Editing a minibinder against a Rothia ImmA/IrrE family metallo-endopeptidase

The covered surface of this Rothia ImmA/IrrE family metallo-endopeptidase comprised short strands bearing a tyrosine and a tryptophan, a histidine-containing loop, and a second loop flanked by helices. The 82-residue binder lay across it with its first and third helices. All structures and binding outcomes here came from computational prediction, and none was measured experimentally.

Target: MLFEHTFDLPVPIPPHIEIHPTHLTHAAAYTDGIKCIWIDRTLTRIEARCAITHELMHIARGDTCATSKRERRARRATALALLPRIPHGIKDMPLQTVADEHNVTPAVLTDRILIERGEL

Starting binder: SAEEELERLIERLHRAIVRFFDTKTRLEKNPGDERLRRRLERAKRRALRLYRRVAARAREMGLNPDEELKKHRIPAKEVLES

Predicted starting complex, target first:
Amino acid sequence: MLFEHTFDLPVPIPPHIEIHPTHLTHAAAYTDGIKCIWIDRTLTRIEARCAITHELMHIARGDTCATSKRERRARRATALALLPRIPHGIKDMPLQTVADEHNVTPAVLTDRILIERGEL
Amino acid sequence: SAEEELERLIERLHRAIVRFFDTKTRLEKNPGDERLRRRLERAKRRALRLYRRVAARAREMGLNPDEELKKHRIPAKEVLES
Repeated sequence: MLFEHTFDLPVPIPPHIEIHPTHLTHAAAYTDGIKCIWIDRTLTRIEARCAITHELMHIARGDTCATSKRERRARRATALALLPRIPHGIKDMPLQTVADEHNVTPAVLTDRILIERGEL
Repeated sequence: SAEEELERLIERLHRAIVRFFDTKTRLEKNPGDERLRRRLERAKRRALRLYRRVAARAREMGLNPDEELKKHRIPAKEVLES
């Protein structure tokens, strides 16, 4: 798949999945939880990588409705898929610098740190 | 309960947003389809109504509506202007 290579995704995209670049305000991406991902076409490469991974986690579990528990689960799965090991140097470097080195957003890195602390 | 009612409204809002984007995608593939245009307008109106109902219900419970949407990863209503 073109999207798998372009964004270096940590999981393959199932063949039935439709990714629709579109114009989104105030959101990076959205999904029906079944097969469609709508993604903002102005995202950076790293942002798209994280956003697509997140929506794939919803689809993998069949999250066809929004709940806070399902969102928390997707955040956890996303952070672990993108950062299987906790990055080095978190205490010694700006959060953005560490996130950039590992091709993730600061939000994903923050989630990964929370997982390590038992807080997510 | 009040929490269950709010969760139900948020679920309805999610589905309305999905229907909006699905219709938008179909219309982009068939731009002259007047039936799809009317469906898109209806989907938008329904979603906006649900945004208002969610906000009202959250305020009745003493919650911040924007934080409730964010907690459930529901985009701001301006997404419907895309």

Edits refer to the binder. Each mutant was built from, and compared with, the best design so far, called the working design.

1. D22->R left predicted binding essentially unchanged. On helix 1, aspartate had only grazed target W38; arginine packed against it and formed a salt bridge with target D32. These contacts brought no evident benefit, and the edit was dropped.

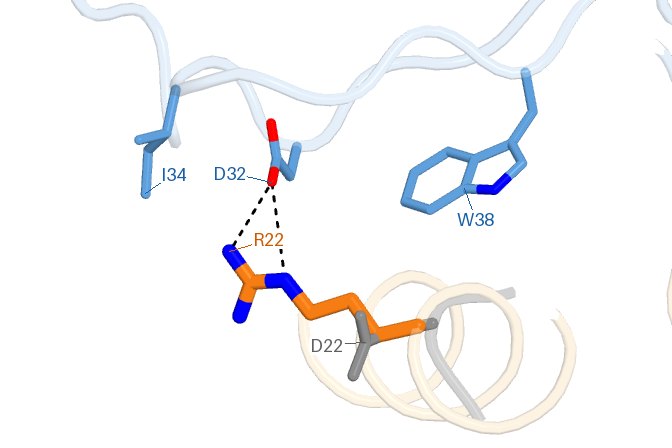
D22->R beside target D32, I34 and W38, with the old side chain gray, the new one orange and target residues blue. Each close-up shows one of several predicted models, with close polar atoms joined by dashes; the discussion ignores those that don't recur across predictions.

2. E78->Q was level with the working design by the score and was not kept. This helix 3 side chain exchanged packing on target H26 for packing on target T25, so its charge seemed dispensable in this setting.

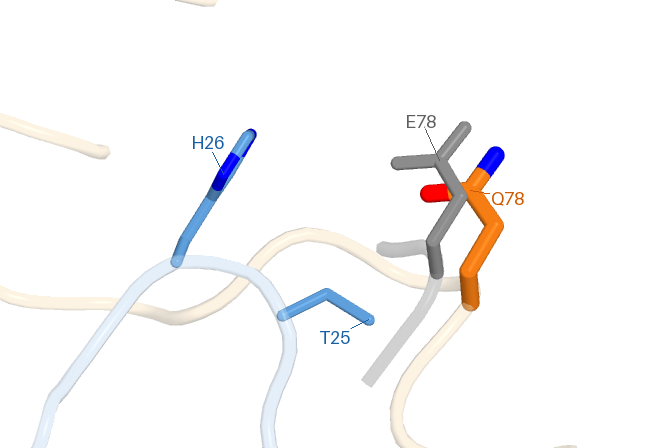
E78->Q with target T25 and H26.

3. F21->W was predicted to weaken binding. From helix 1, phenylalanine had rested against target L24 and W38. The discarded mutant could not be placed reliably, perhaps because the larger indole ring did not fit between them.

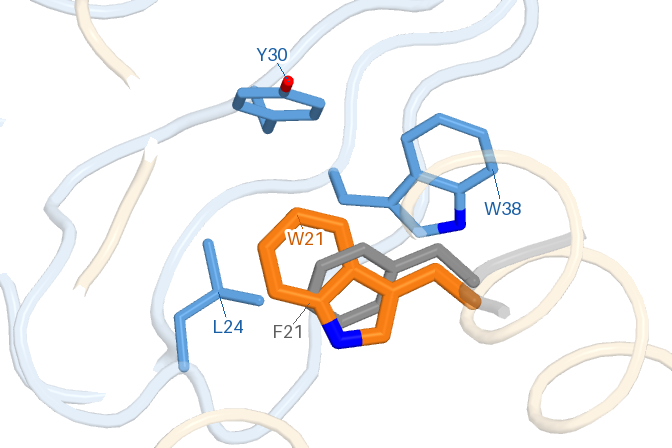
F21->W with target L24, Y30 and W38.

4. E7->D with F21->K was far inferior by the score and was rejected, its binding mode uncertain. E7, on helix 1, had only brushed target A66 and T67. Putting a charge in place of the ring against target L24 and W38 was the likelier cause, though it was not tested alone.

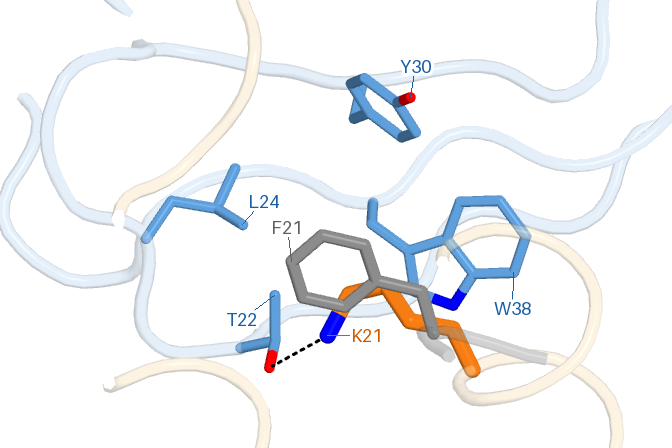
F21->K with target T22, L24, Y30 and W38.

5. E11->K, K24->L and I74->M together made no appreciable difference to predicted binding. On helix 1, position 11 still packed on target C65 despite its reversed charge, while leucine could not retain the hydrogen bond to target T22. On helix 3, methionine made firmer contact with target Y30. None was retained.

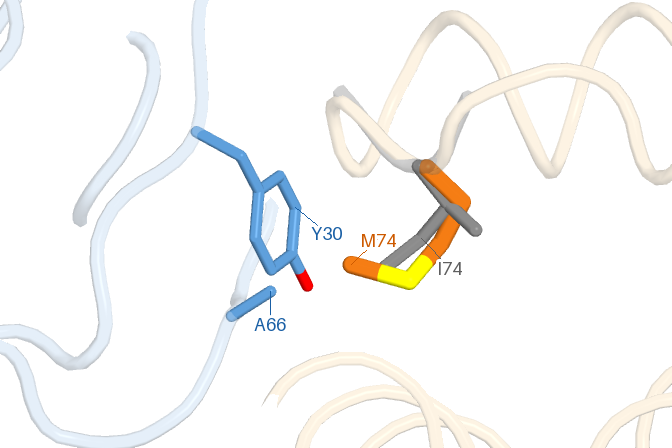
I74->M with target Y30 and A66.

6. V18->S, D22->R and R73->E were predicted to strengthen binding, and all entered the working design. On helix 1, the serine hydroxyl added a hydrogen bond to target Y30, and R22 again paired with target D32. On helix 3, E73 gave up arginine's salt bridges to target E55 and E71 and hydrogen-bonded to target H54 and H58, despite the like charges nearby. D22->R had been neutral alone, but credit could not be assigned among the three.

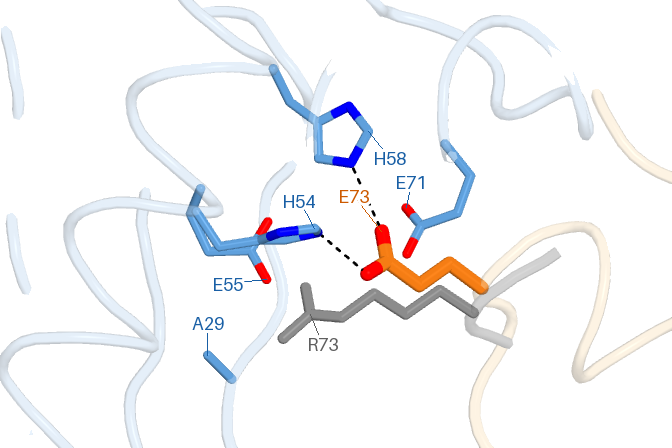
R73->E with target H54, E55, H58 and E71.

7. Combining F21->V, E73->L and P75->L was predicted to weaken binding greatly. No dependable complex emerged, and the mutant was set aside. The edits removed the ring against target L24, Y30 and W38, the polar group bonding to target H54 and H58, and the helix 3 proline on target Y30. Any of these could have contributed.

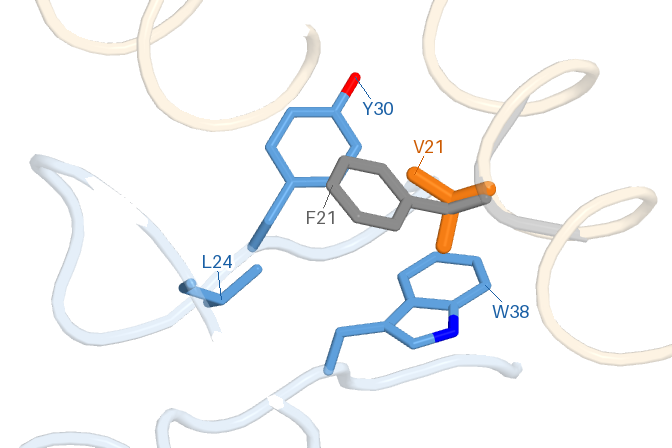
F21->V, laid onto the earlier design's pose, with target L24, Y30 and W38.

8. E11->Q, E73->T and E78->D produced a mutant comparable by the score, which was not adopted. Q11 stayed on target C65, T73 traded the histidine bonds for one to target E71, and D78 hydrogen-bonded to target H26. Either the lost bonds mattered little or the new ones compensated.

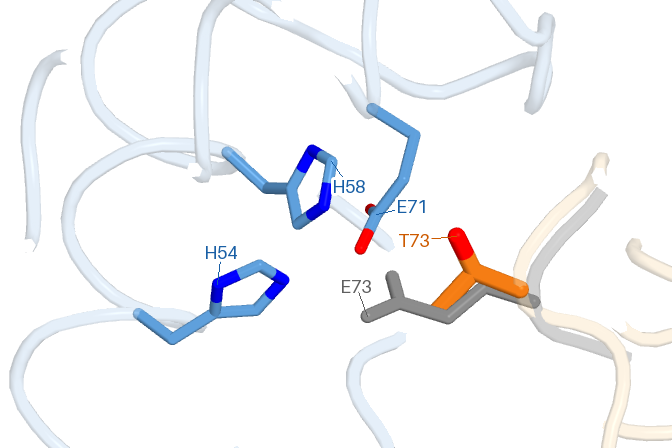
E73->T with target H54, H58 and E71.

9. F21->I with S82->M was far inferior by the score, lacked a credible pose and was abandoned. The terminal serine had hydrogen-bonded to target H23 and T25, which a methionine side chain could hardly reproduce. Isoleucine was hydrophobic but lacked the flat ring that had met target L24, Y30 and W38. Their effects were not separated.

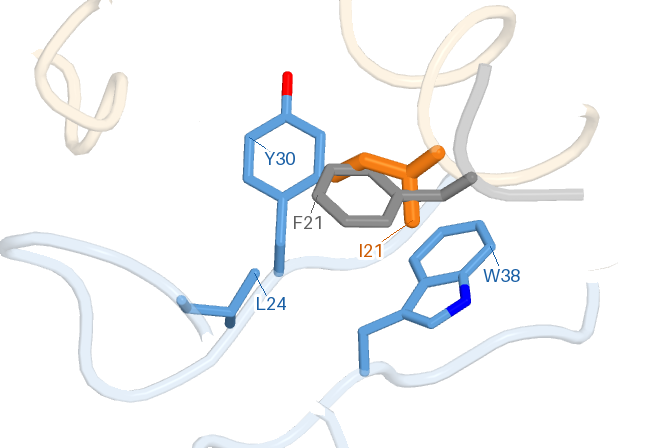
F21->I with target L24, Y30 and W38.

10. K71->L, H72->T and P75->M, all on helix 3, were superior by the score and were carried forward. L71 packed on target E71, T72 lost histidine's contacts with target A66 and T67, and M75 kept the contact with target Y30. Binder I74 and K77 now reached target H26, while binder E73 lost its histidine bonds. Replacing proline may have let the helix settle differently, though no edit was isolated.

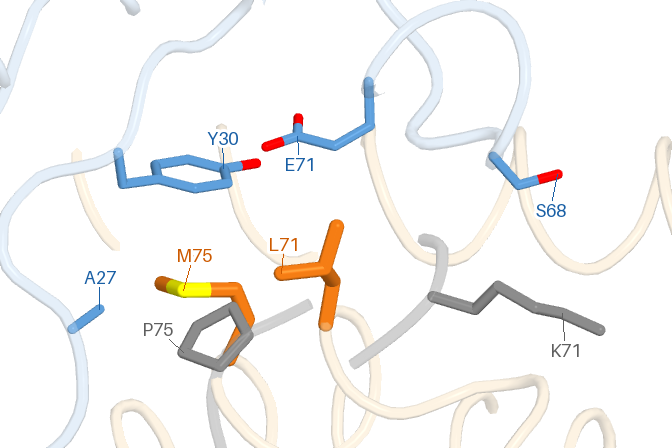
P75->M and K71->L with target A27, Y30, S68 and E71.

11. The reversion L71->K was predicted to strengthen binding and was kept. Where leucine had merely packed on target E71, lysine formed a salt bridge with target E55, plausibly a better match for this acidic patch. Binder K24 and E28 also gained hydrogen bonds to target H23 and T22, respectively.

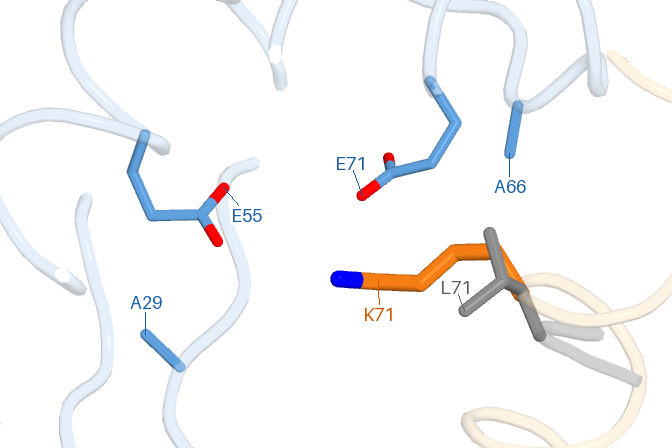
L71->K with target A29, E55, A66 and E71.

12. E11->I with E78->K was predicted to weaken binding sharply and was discarded, with no trustworthy pose. E11 had simply packed on target C65. E78, however, now hydrogen-bonded to the backbone of target T25, H26 and A27. Lysine cannot accept such bonds from backbone amides, making it the stronger suspect.

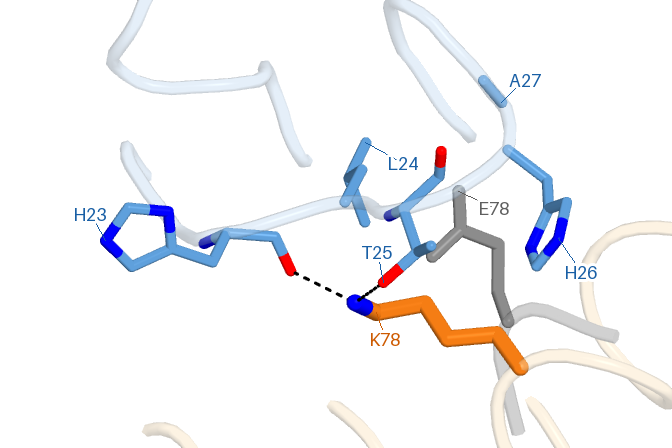
E78->K with target H23, L24, T25, H26 and A27.

13. The mutant carrying E28->P, K77->D and E78->P proved far inferior by the score and went no further. Its placement was unresolved. The original residues had bonded to target T22, packed on target H26 and bonded to the adjoining backbone, respectively. Two prolines may also have distorted helices 1 and 3.

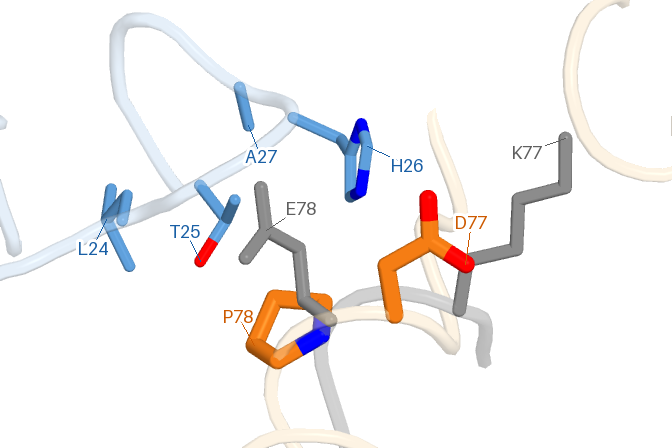
E78->P and K77->D with target L24, T25, H26 and A27.

14. K77->F with E78->L was predicted to weaken binding substantially, and neither was kept. F77 still lay on target H26, but L78 touched only target L24 and lost all the backbone bonds. Hydrophobic packing apparently could not replace them, although a cost from F77 was not excluded.

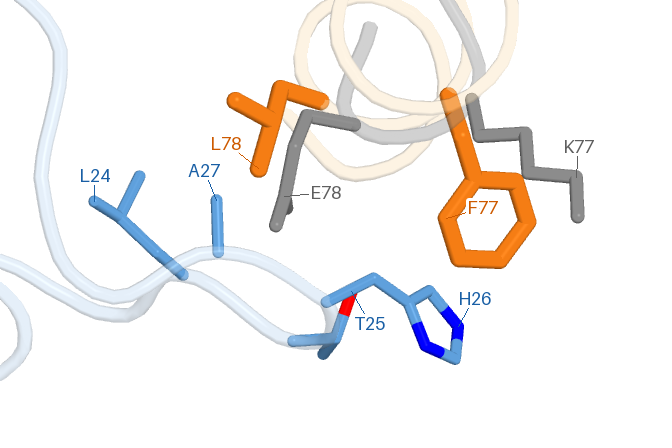
E78->L and K77->F with target L24, T25, H26 and A27.

15. T25->H, on binder helix 1, was inferior by the score, so threonine stayed. Histidine gained a hydrogen bond to target H20 but lost the one to target W38, suggesting that the small hydroxyl side chain suited this spot better.

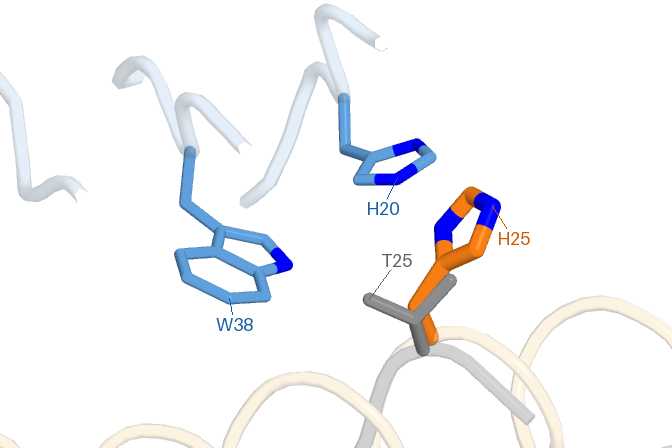
Binder edit T25->H with target H20 and W38.

16. E78->D alone was predicted to weaken binding and was rejected. Aspartate kept the backbone bonds to target T25, H26 and A27 and added a bond to target Y30, but binder H14 lost its contacts with that tyrosine. The shorter side chain may have shifted the binder, a cost not evident with the different background and companion edits of mutant 8.

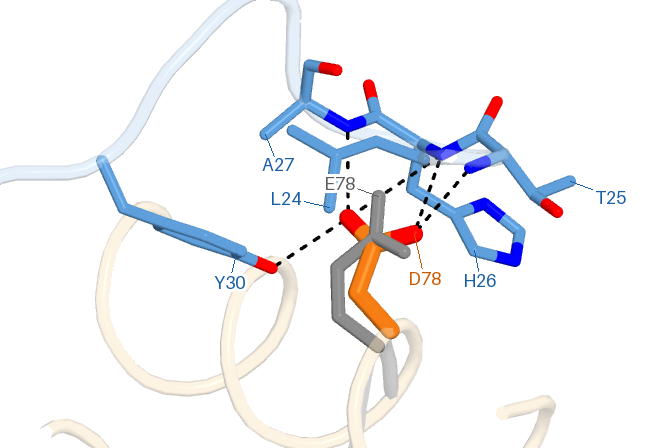
E78->D with target L24, T25, H26, A27 and Y30.

17. E78->Y was far inferior by the score, and glutamate remained. Tyrosine packed on target L24 but made none of the backbone bonds, and binder E81 lost contact with target H26. By this stage the loop appeared to need a carboxylate.

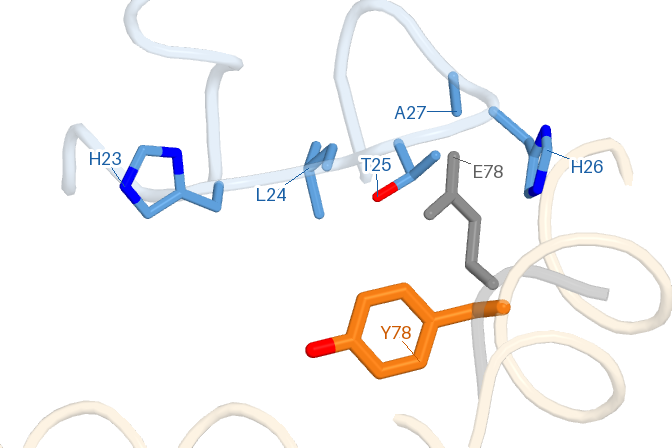
E78->Y with target H23, L24, T25, H26 and A27.

18. I10->K with T72->Y was predicted to strengthen binding, and both were retained. K10, on helix 1, still packed on target C65 and added a hydrogen bond to the backbone of target A66. Y72 packed on that alanine and also bonded to its backbone, where threonine had scarcely reached. Binder K71 gained a salt bridge with target E71. Engaging this loop from both helices probably helped, though the individual contributions were unknown.

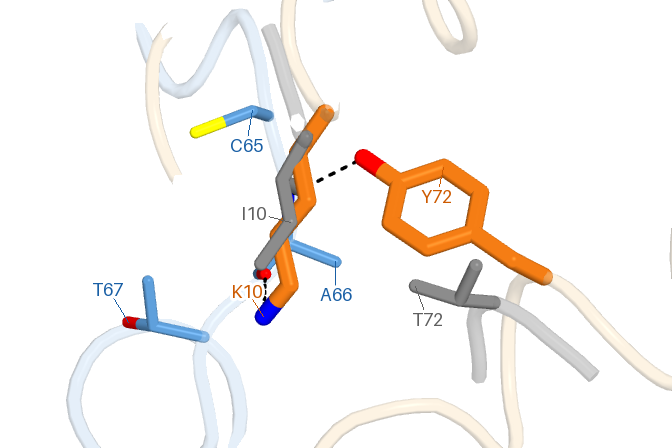
I10->K and T72->Y with target C65, A66 and T67.

Mutant 18 was the best design overall, far superior to the start by the score and with a confidently predicted interface. It carried I10->K, V18->S, D22->R, T72->Y, R73->E and P75->M.

Final binder: SAEEELERLKERLHRAISRFFRTKTRLEKNPGDERLRRRLERAKRRALRLYRRVAARAREMGLNPDEELKKYEIMAKEVLES

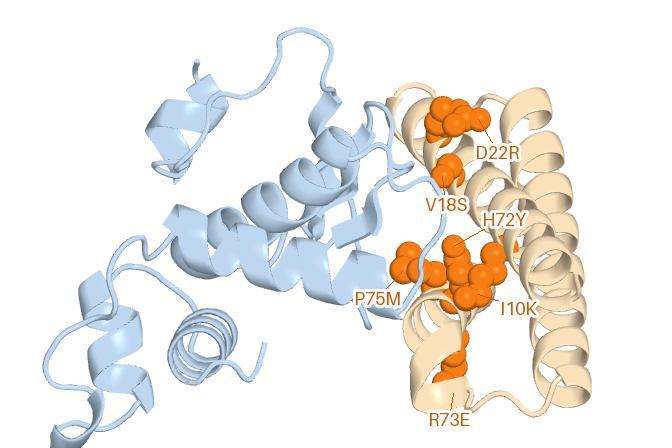
The final complex, with the target pale blue, the binder pale orange and side chains differing from the start as orange spheres.

Taken together, the predictions favored phenylalanine at binder position 21, against target L24, Y30 and W38, and glutamate at 78, bonding to the backbone of target T25 to A27. They preferred threonine to histidine at binder position 25, beside target W38, and lysine to leucine at 71, near target E55 and E71. Binder H14, never edited, joined S18 and M75 around target Y30. Those two substitutions, like K10 and Y72 with their long reach to the target A66 backbone, were supported only in combination.

The predictions argued against replacing binder F21, since every mutant that did so fared worse, and against shortening E78 or making it hydrophobic, aromatic or positive once it had engaged the loop. New prolines in the contacting helices were also suspect. Added contacts alone did not ensure stronger predicted binding, particularly when they displaced existing hydrogen bonds.